# Tuning a minibinder against a MarR family protein

The target is a MarR family protein from Methanobacteriaceae.

Target sequence: MRITLIKEQTAEELIGEMENTYGSLEKLEKKAKITNNRLFYSDLEAWKYYLKHLDESIKETHTVVTNKIALSEFDINILNTIKTKNPESISELSRLLDKNTCTVLAKVKKLSENGFIELKDGKKNRKIPIVSFDEITIAI

Starting binder sequence: MKVTYPELISDRQALVAFEDEKGGTGFVYVEQDKDGTYFVDSRLAEYTPEPPDTAIDLFKEMRAAQ

Backbone model:
């Protein structure tokens, strides 16, 4: 089974994310040279390209290929609630779902391990769940 | 699209860089966890229906050849 998450973004959105991640094109170039890291060089080349092609869009995908991962109705409700309500904590998410916090946390951790949810650090060591993709496709 | 930079990072991770016909660049990243699950991340100017399977096959070939 293949589960694919799809995010469409503009060149301007991608450049904005790169600015937030690296600070500047020059800082990324320096980081790539110092580390000799292929991922940094890939980001550098993409940034340079999209600066000259602001009218283009990008598709980013995350695919899970497995026979043992399934998305339940509860998993879909979690993902949709995170995306539409933007809870600032797992406790807030649990209240929105009207579910036990321990149950929700266990599901969020599994979804995060499979890349469906990003967890960001909030104030006081709270975790903010983020769903950044726009579409889910399932191929059997 | 064509593969330009296949690189095995570890026995569980590979990066496959692509170049489209217009000279735009992207990548596909493949990771296999301990349970045998494949994770495939891509950033491409154009989505194609087979990048996950092609990237997994290339990852397996590179791992077998080391």
């Amino acid at each position: 089974m293949r589960i694919t998450l799809i995010k469409e973004q503009t060149a301007e959105e991608l450049i904005g994310e790169m600015e937030n991640t690296y600070g500047s094109l020059e800082k990324l170039e320096k980081k790539a040279k110092i580390t000799n890291n292929r991922l940094f060089y890939s980001d550098l080349e993409a940034w340079k390209y999209y600066l000259k092609h602001l009218d283009e869009s990008i598709k980013e995908t995350h695919t899970v290929v497995t026979n043992k991962i399934a998305l339940s109705e509860f998993d879909i409700n979690i993902l949709n609630t995170i995306k539409t309500k933007n809870p600032e904590s797992i406790s807030e998410l649990s209240r929105l779902l009207d579910k036990n916090t321990c149950t929700v946390l266990a599901k969020v951790k599994k979804l995060s391990e499979n890349g469906f949810i990003e967890l960001k650090d909030g104030k006081k060591n709270r975790k903010i769940p983020i769903v950044s993709f726009d579409e889910i496709t399932i191929a059997i | 699209m064509k593969v330009t930079y296949p690189e095995l990072i570890s026995d569980r991770q590979a990066l496959v860089a692509f170049e489209d016909e217009k000279g735009g660049t992207g990548f596909v990243y493949v990771e296999q966890d301990k349970d045998g699950t494949y994770f495939v991340d891509s950033r491409l100017a154009e989505y194609t229906p087979e990048p996950p399977d092609t990237a997994i096959d290339l990852f397996k070939e590179m791992r077998a050849a080391q």

All structures and binding outcomes described here are computed, not measured.

## Round 1: E7W

What happens when Glu7, on the binder's first strand, becomes a bulky tryptophan?

Prediction: E7W is expected to bind about as well as the starting sequence, which remains the working design. Glu7 lies against the target's Arg38 and forms a salt bridge with it. Trp7 gives up the charge pairing but still touches Arg38 and also reaches the target's Asn37, so its broader surface may offset the loss.

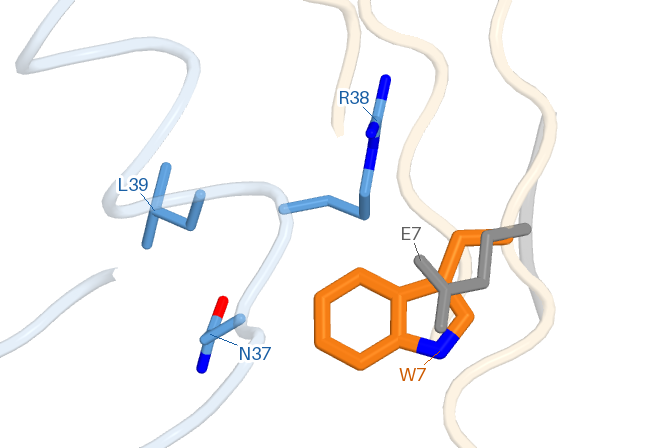
E7W beside target Asn37, Arg38 and Leu39, with the old side chain in gray, the new one in orange and target residues in blue. In every panel, a dashed line is a polar contact in that particular model; a bond that most other predictions lack is treated as absent in the text.

## Round 2: Y47E

The binder's loop residue Tyr47 rests against the target's Lys59. How does a glutamate fare there?

Prediction: Y47E leaves expected binding essentially unchanged and is not kept. Although an acid could pair with lysine, Glu47 makes no lasting contact with the target, and the binder's Glu46 ends up near the like-charged target Glu8. The tyrosine's contact appears dispensable.

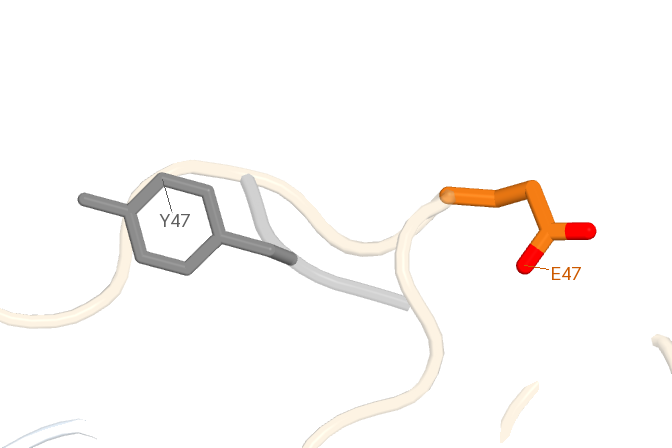
Y47E, with the old binder laid onto the new pose and no target residue near enough to draw.

## Round 3: L44D

What follows from replacing hydrophobic Leu44, on the binder's fourth strand, with aspartate?

Prediction: L44D is expected to be a comparable binder, so the working design stands. Both residues form a backbone hydrogen bond with the target's Lys59, a link that needs no particular side chain, which probably explains the tolerance. Elsewhere, binder Arg43 gains a salt bridge to target Glu60, while binder Tyr47 leaves Lys59.

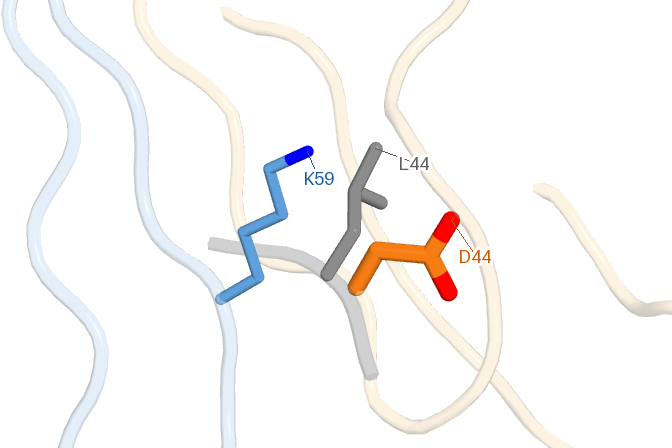
L44D next to target Lys59.

## Round 4: E7D

Does it matter if the acid at binder position 7 is one carbon shorter?

Prediction: With E7D, modelled binding stays about level, and Glu7 is retained. Aspartate preserves both the packing and the salt bridge with the target's Arg38. Binder Arg43 trades contact with target Leu14 for a salt bridge to Glu60, and binder Tyr47 comes off target Lys59, with no evident net effect.

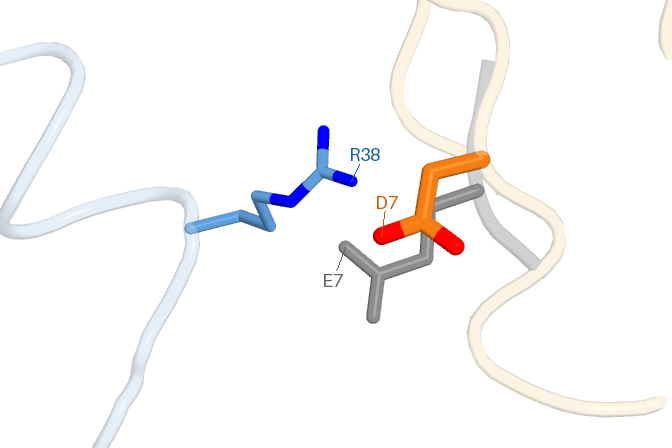
E7D alongside target Arg38.

## Round 5: L15A

Leu15, on the binder's second strand, sits against the target's helical Arg38 and Leu39. What does trimming it to alanine do?

Prediction: L15A is expected to be neither a stronger nor a weaker binder, and is set aside. Ala15 loses both contacts, but the binder's Phe27 now meets target Arg38, Leu39 and Ser42. The aromatic ring plausibly covers for the missing leucine.

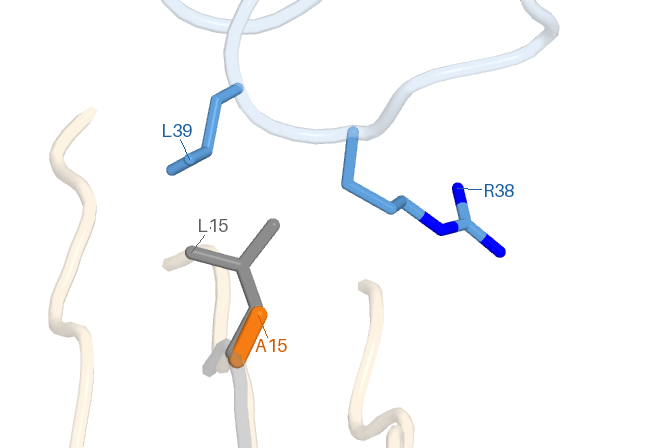
L15A with target Arg38 and Leu39.

## Round 6: T25F

How does the binder respond to phenylalanine in place of Thr25 on its third strand?

Prediction: No real change in affinity is expected from T25F, and it is not adopted. Thr25 only grazes the target's Glu45 and Ala46, whereas Phe25 lies against target Ser42 and Glu45. Binder Tyr38 also gains contact with target Val65, and binder Arg43 with target Glu60. Added contacts do not necessarily improve a prediction.

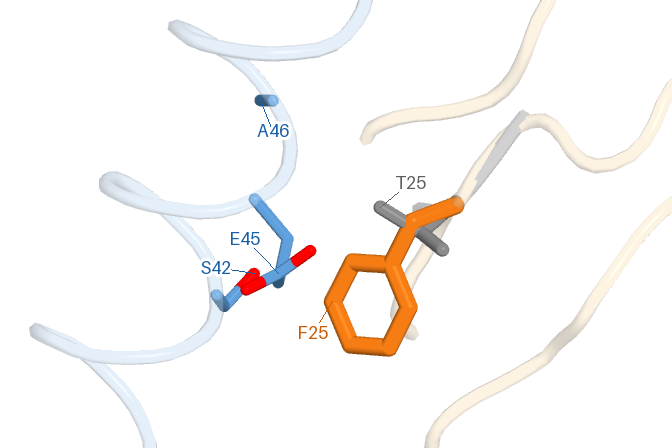
T25F near target Ser42, Glu45 and Ala46.

## Round 7: D41Y and Y47R

What if the binder's fourth-strand Asp41 becomes tyrosine while its Tyr47 becomes arginine?

Prediction: The pair is expected to bind much like the working design, and neither mutation is kept. Asp41 touches and hydrogen bonds to the target's His62; Tyr41 bonds to target Glu60 instead. Arg47 exchanges contact with target Lys59 for a hydrogen bond to Tyr49 and a salt bridge to Glu56. New polar links may balance those lost, though the two effects cannot be separated.

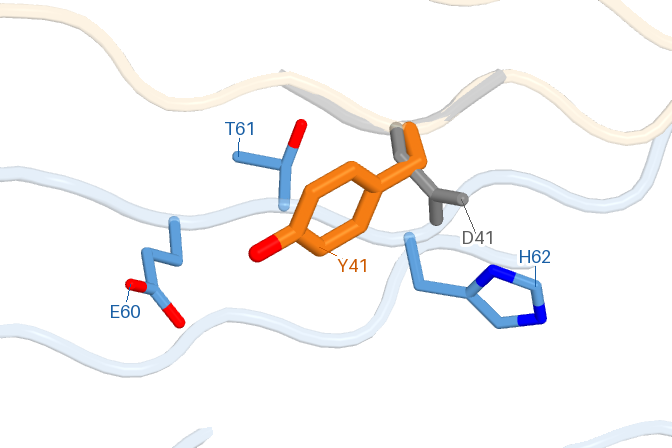
D41Y beside target Glu60, Thr61 and His62.

## Round 8: D41A

What is the effect of alanine alone at binder position 41?

Prediction: D41A is expected to be a much weaker binder, so Asp41 stays. Alanine cannot make the side-chain hydrogen bond to the target's His62, and no reliable bound arrangement emerges. Since Tyr41 found another partner on the same target strand, a reasonable inference is that this position benefits from a hydrogen bond across the interface.

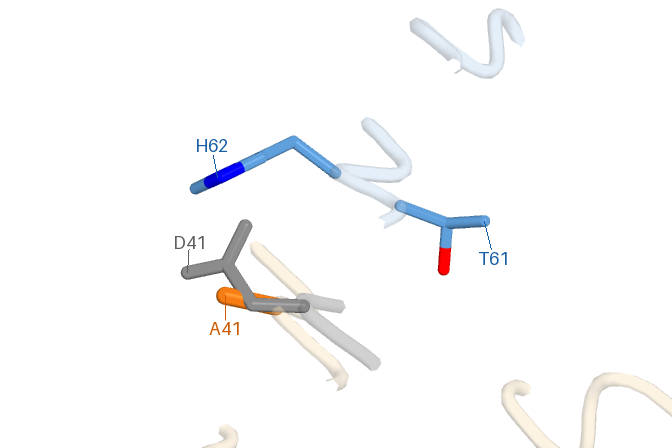
D41A with target Thr61 and His62.

## Round 9: G26Q and F27L

How do glutamine for Gly26 and leucine for Phe27 affect the binder's third strand?

Prediction: Together they leave computed binding about where it was, and both are dropped. Gly26 skims the target's Ser42, and Phe27 skims its Ser42 and Asp43. Gln26 finds no stable partner, while Leu27 settles against target Arg38 and Ser42. This modest repacking along the helix seems to offer little.

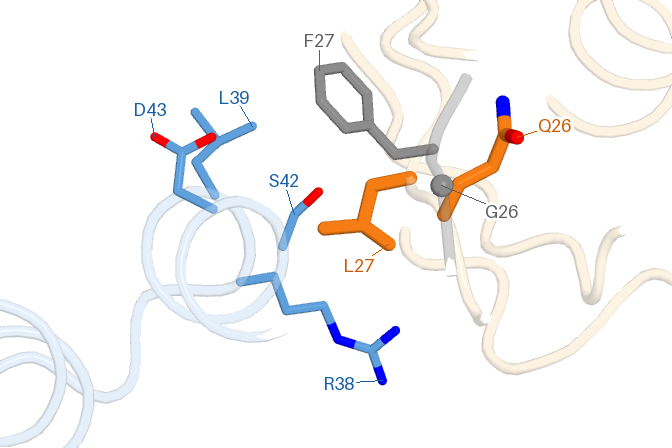
F27L and G26Q near target Arg38, Leu39, Ser42 and Asp43.

## Round 10: E7Y

What does tyrosine do in place of the binder's Glu7?

Prediction: E7Y is expected to be a similar binder, leaving the working design as it is. Tyr7 still leans on the target's Arg38 but cannot form a salt bridge. With two acids and two aromatics all faring alike, charge pairing here appears optional.

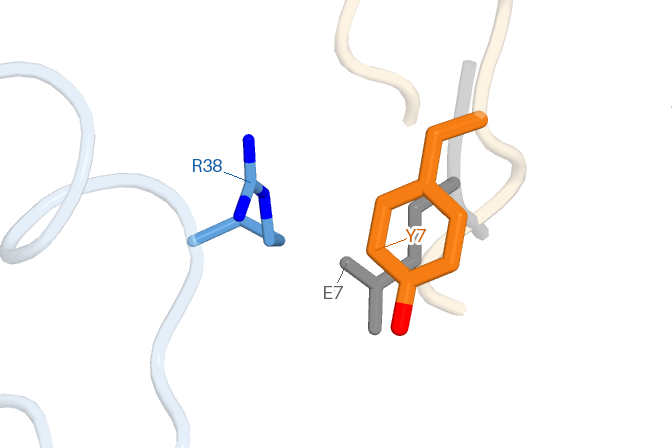
E7Y next to target Arg38.

## Round 11: D35H

The binder's loop residue Asp35 lies near the target's Lys68. Does histidine change matters?

Prediction: D35H makes little difference to expected binding and is not carried forward. Both aspartate and histidine only brush Lys68, itself in a loop, so there is probably little interaction to lose when the negative charge goes.

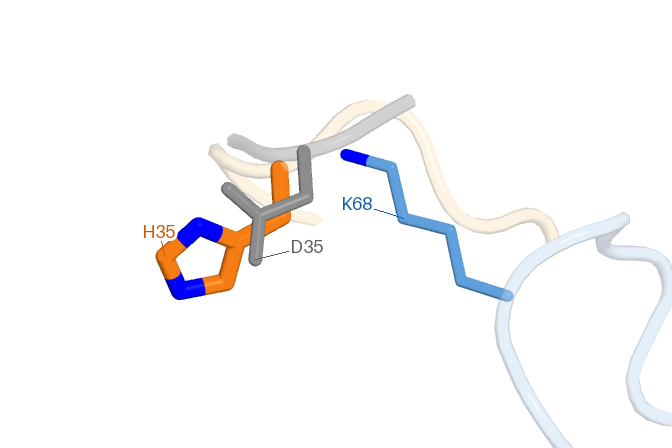
D35H near target Lys68.

## Round 12: D35E and Y47T

What comes of lengthening the binder's Asp35 to glutamate while shrinking its Tyr47 to threonine?

Prediction: This variant is expected to roughly match the working design, which is retained. Glu35 gains a hydrogen bond, involving the backbone, with the target's Lys68, but Thr47 loses contact with target Lys59. Binder Glu46 bonds to target Ser57 while approaching the like-charged Glu8. These gains and losses may cancel.

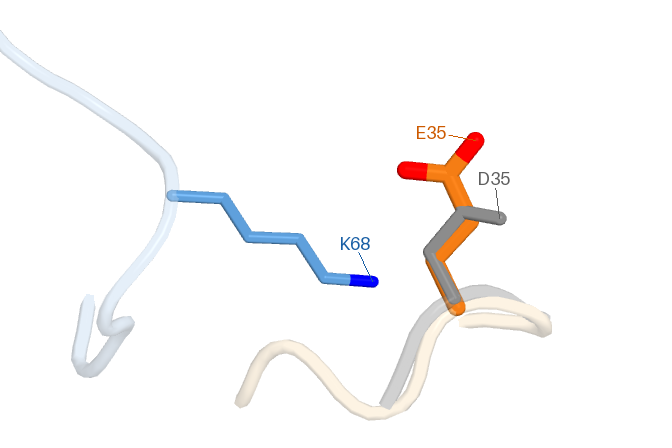
D35E beside target Lys68.

## Round 13: L15Q and D41K

How does the binder fare with glutamine for Leu15 and lysine for Asp41?

Prediction: A weaker binder is expected, and both mutations are discarded. Gln15 keeps contact with the target's Arg38 but loses Leu39. Lys41 touches target His62 without hydrogen bonding to it. The earlier alanine variants make position 41 the likelier cause, although a polar glutamine beside the target's leucine could also contribute.

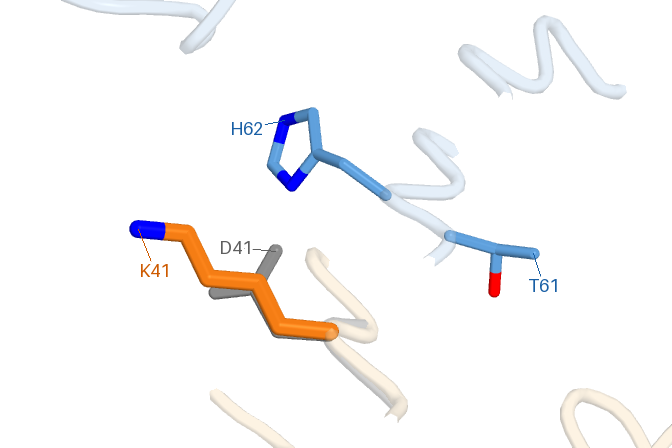
D41K alongside target Thr61 and His62.

## Round 14: T25P

What happens with proline in place of the binder's Thr25?

Prediction: T25P is expected to be a stronger binder and becomes the working design. Where threonine scarcely reaches the target's Glu45 and Ala46, proline nestles against both and against Tyr49. Its compact nonpolar ring may fit this stretch of helix better than phenylalanine, which engaged Ser42 and Glu45, and its rigid backbone may help too. Binder Arg43 also gains a salt bridge to target Glu60, while binder Asp41 loses its packing against target His62 but keeps the hydrogen bond.

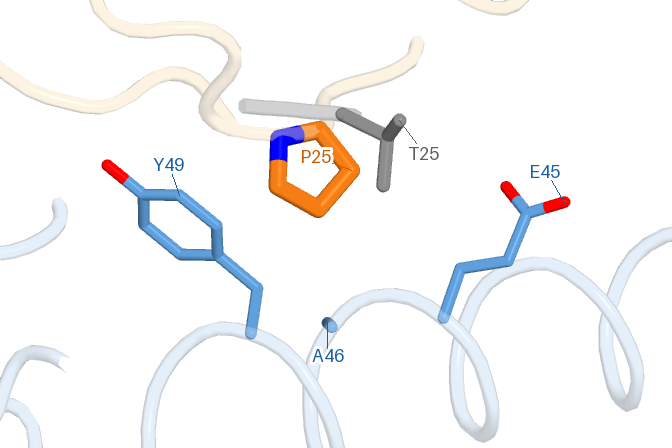
T25P with target Glu45, Ala46 and Tyr49.

## Round 15: I56S

With Pro25 in place, what does serine do at Ile56 in the binder's helix?

Prediction: I56S is expected to be a far weaker binder and is rejected. Ile56 makes a hydrophobic contact with the target's Val65; with small, polar serine, the complex cannot be modelled with confidence. Isoleucine may also brace the binder's helix against its own sheet, so the lost target contact need not be the cause.

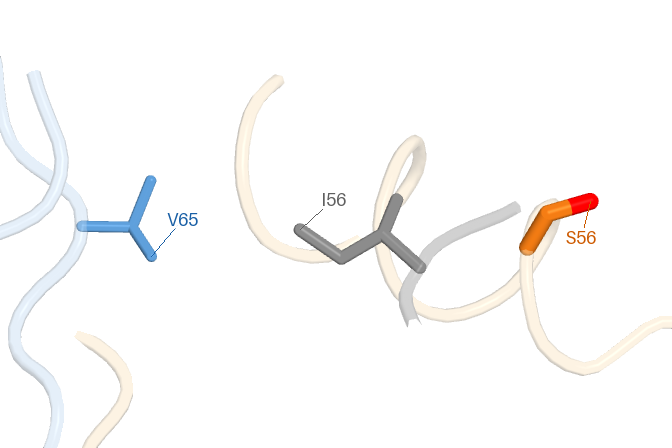
I56S next to target Val65.

## Round 16: R43H

What follows when Arg43, on the binder's fourth strand, becomes histidine?

Prediction: The expected result of R43H is a weaker binder, so arginine stays. Arg43 forms salt bridges with the target's helical Asp43 and strand residue Glu60, and lies along Ile58 and Glu60. His43 holds none of these contacts, probably because it is shorter and mostly uncharged. Binder Glu46 also comes near the like-charged target Glu56.

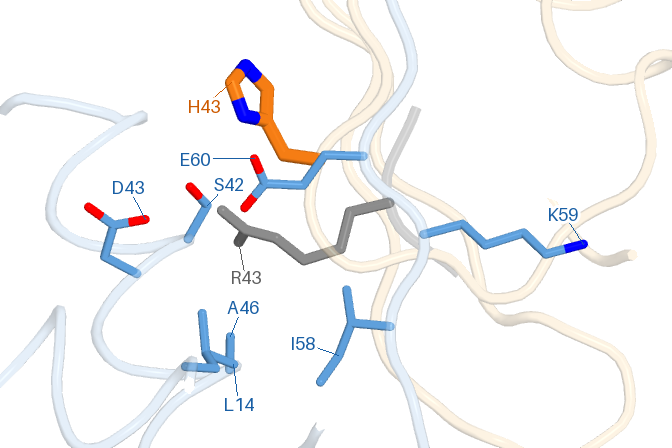
R43H among target Leu14, Ser42, Asp43, Ala46, Ile58, Lys59 and Glu60.

## Round 17: G24A and A45P

What is the effect of alanine for the binder's third-strand Gly24, together with proline for its loop residue Ala45?

Prediction: The double mutant is expected to be a stronger binder, and both mutations join T25P in the working design. Gly24 hardly reaches the target's Tyr49, whereas the methyl group of Ala24 can rest against it. Pro45, like alanine, only skirts target Tyr50 and Ser57, but may stiffen the loop. Binder Arg43 gains contact with target Ala46, and binder Ser42 loses its side-chain hydrogen bond to target Thr61. Neither mutation is tested alone, so the credit belongs to the pair.

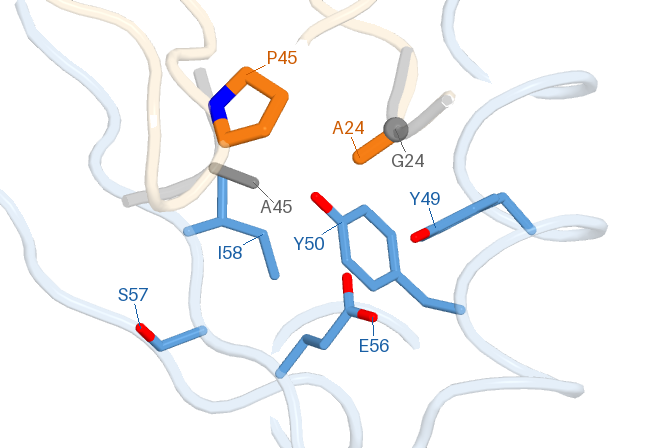
G24A and A45P with target Tyr49, Tyr50, Glu56, Ser57 and Ile58.

## Round 18: P52I

How does isoleucine compare with Pro52 in the binder's helix?

Prediction: With P52I the design is expected to be a stronger binder, and the mutation is kept. Pro52 has no persistent target contact at this stage, and Ile52 only brushes the target's Arg2, Thr61 and Thr63, so direct contacts explain little.

The effect may be indirect. Binder Lys22 gains a salt bridge to target Glu56, binder Ser42 recovers its bond to target Thr61, and binder Tyr38 replaces Ile56 against target Val65. Binder Arg43, however, loses its contact with target Ala46 and its salt bridge to Glu60.

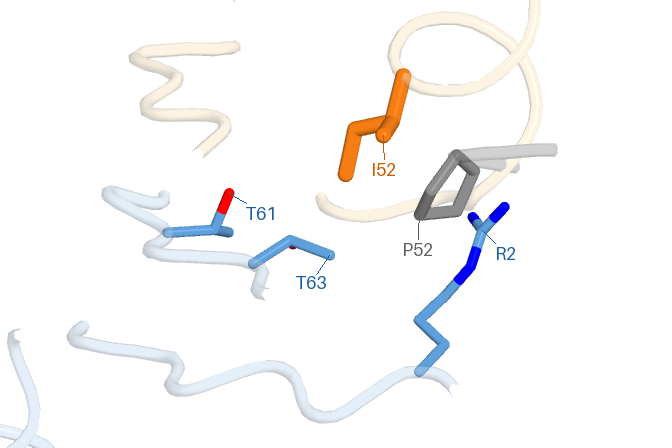
P52I near target Arg2, Thr61 and Thr63.

## Round 19: L15M and Y38R

What if the binder's Leu15 becomes methionine and its fourth-strand Tyr38 becomes arginine?

Prediction: This combination is expected to be a weaker binder than the working design and is not adopted. Met15 touches the target's Arg38 but loses Leu39. The binder's new Arg38 keeps the tyrosine's backbone hydrogen bond and packing with target Val65, and binder Phe39 gains contact with target His62. The contacts give no clear explanation. Because L15A was tolerated earlier, a charge beside nonpolar Val65 is a plausible cause, but neither mutation is isolated.

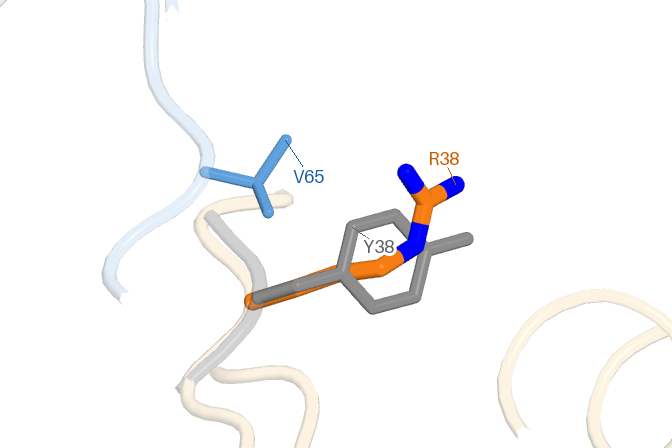
Y38R beside target Val65.

## The final design: G24A, T25P, A45P and P52I

The best design overall is the one from round 18. With these four mutations, it is expected to be a much stronger binder than the starting sequence, and its interface is modelled with confidence.

Final binder sequence: MKVTYPELISDRQALVAFEDEKGAPGFVYVEQDKDGTYFVDSRLPEYTPEPIDTAIDLFKEMRAAQ

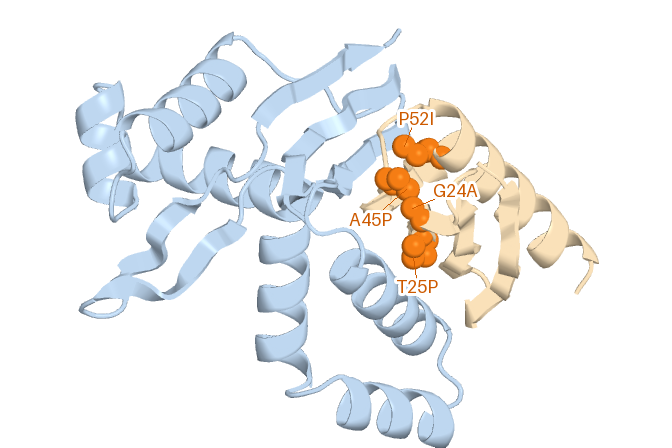
The whole final complex, with the target in pale blue, the binder in pale orange and the side chains that differ from the start as orange spheres.

## What this target wants from a binder

The predictions favor a binder that pairs a strand with the target's own. Binder Tyr38, Val40, Ser42 and Leu44 make backbone hydrogen bonds to target Val65, Thr63, Thr61 and Lys59, respectively. Along this strand, the favored side chains are a hydrogen-bonding residue at position 41, such as aspartate facing target His62, and a long, positive arginine at position 43, reaching target Asp43 and Ile58.

Against the target's helical Glu45, Ala46 and Tyr49, compact nonpolar residues fare best: proline at binder position 25, and alanine at 24, which was tested only together with Pro45. In the binder's helix, the predictions favor isoleucine at both 52 and 56, possibly for structural support more than direct contact. Binder positions 7, 35, 44 and 47 accept varied side chains with little predicted change.

The changes to avoid in the binder are alanine at 41, histidine at 43 and serine at 56, along with the pairs L15Q with D41K and L15M with Y38R.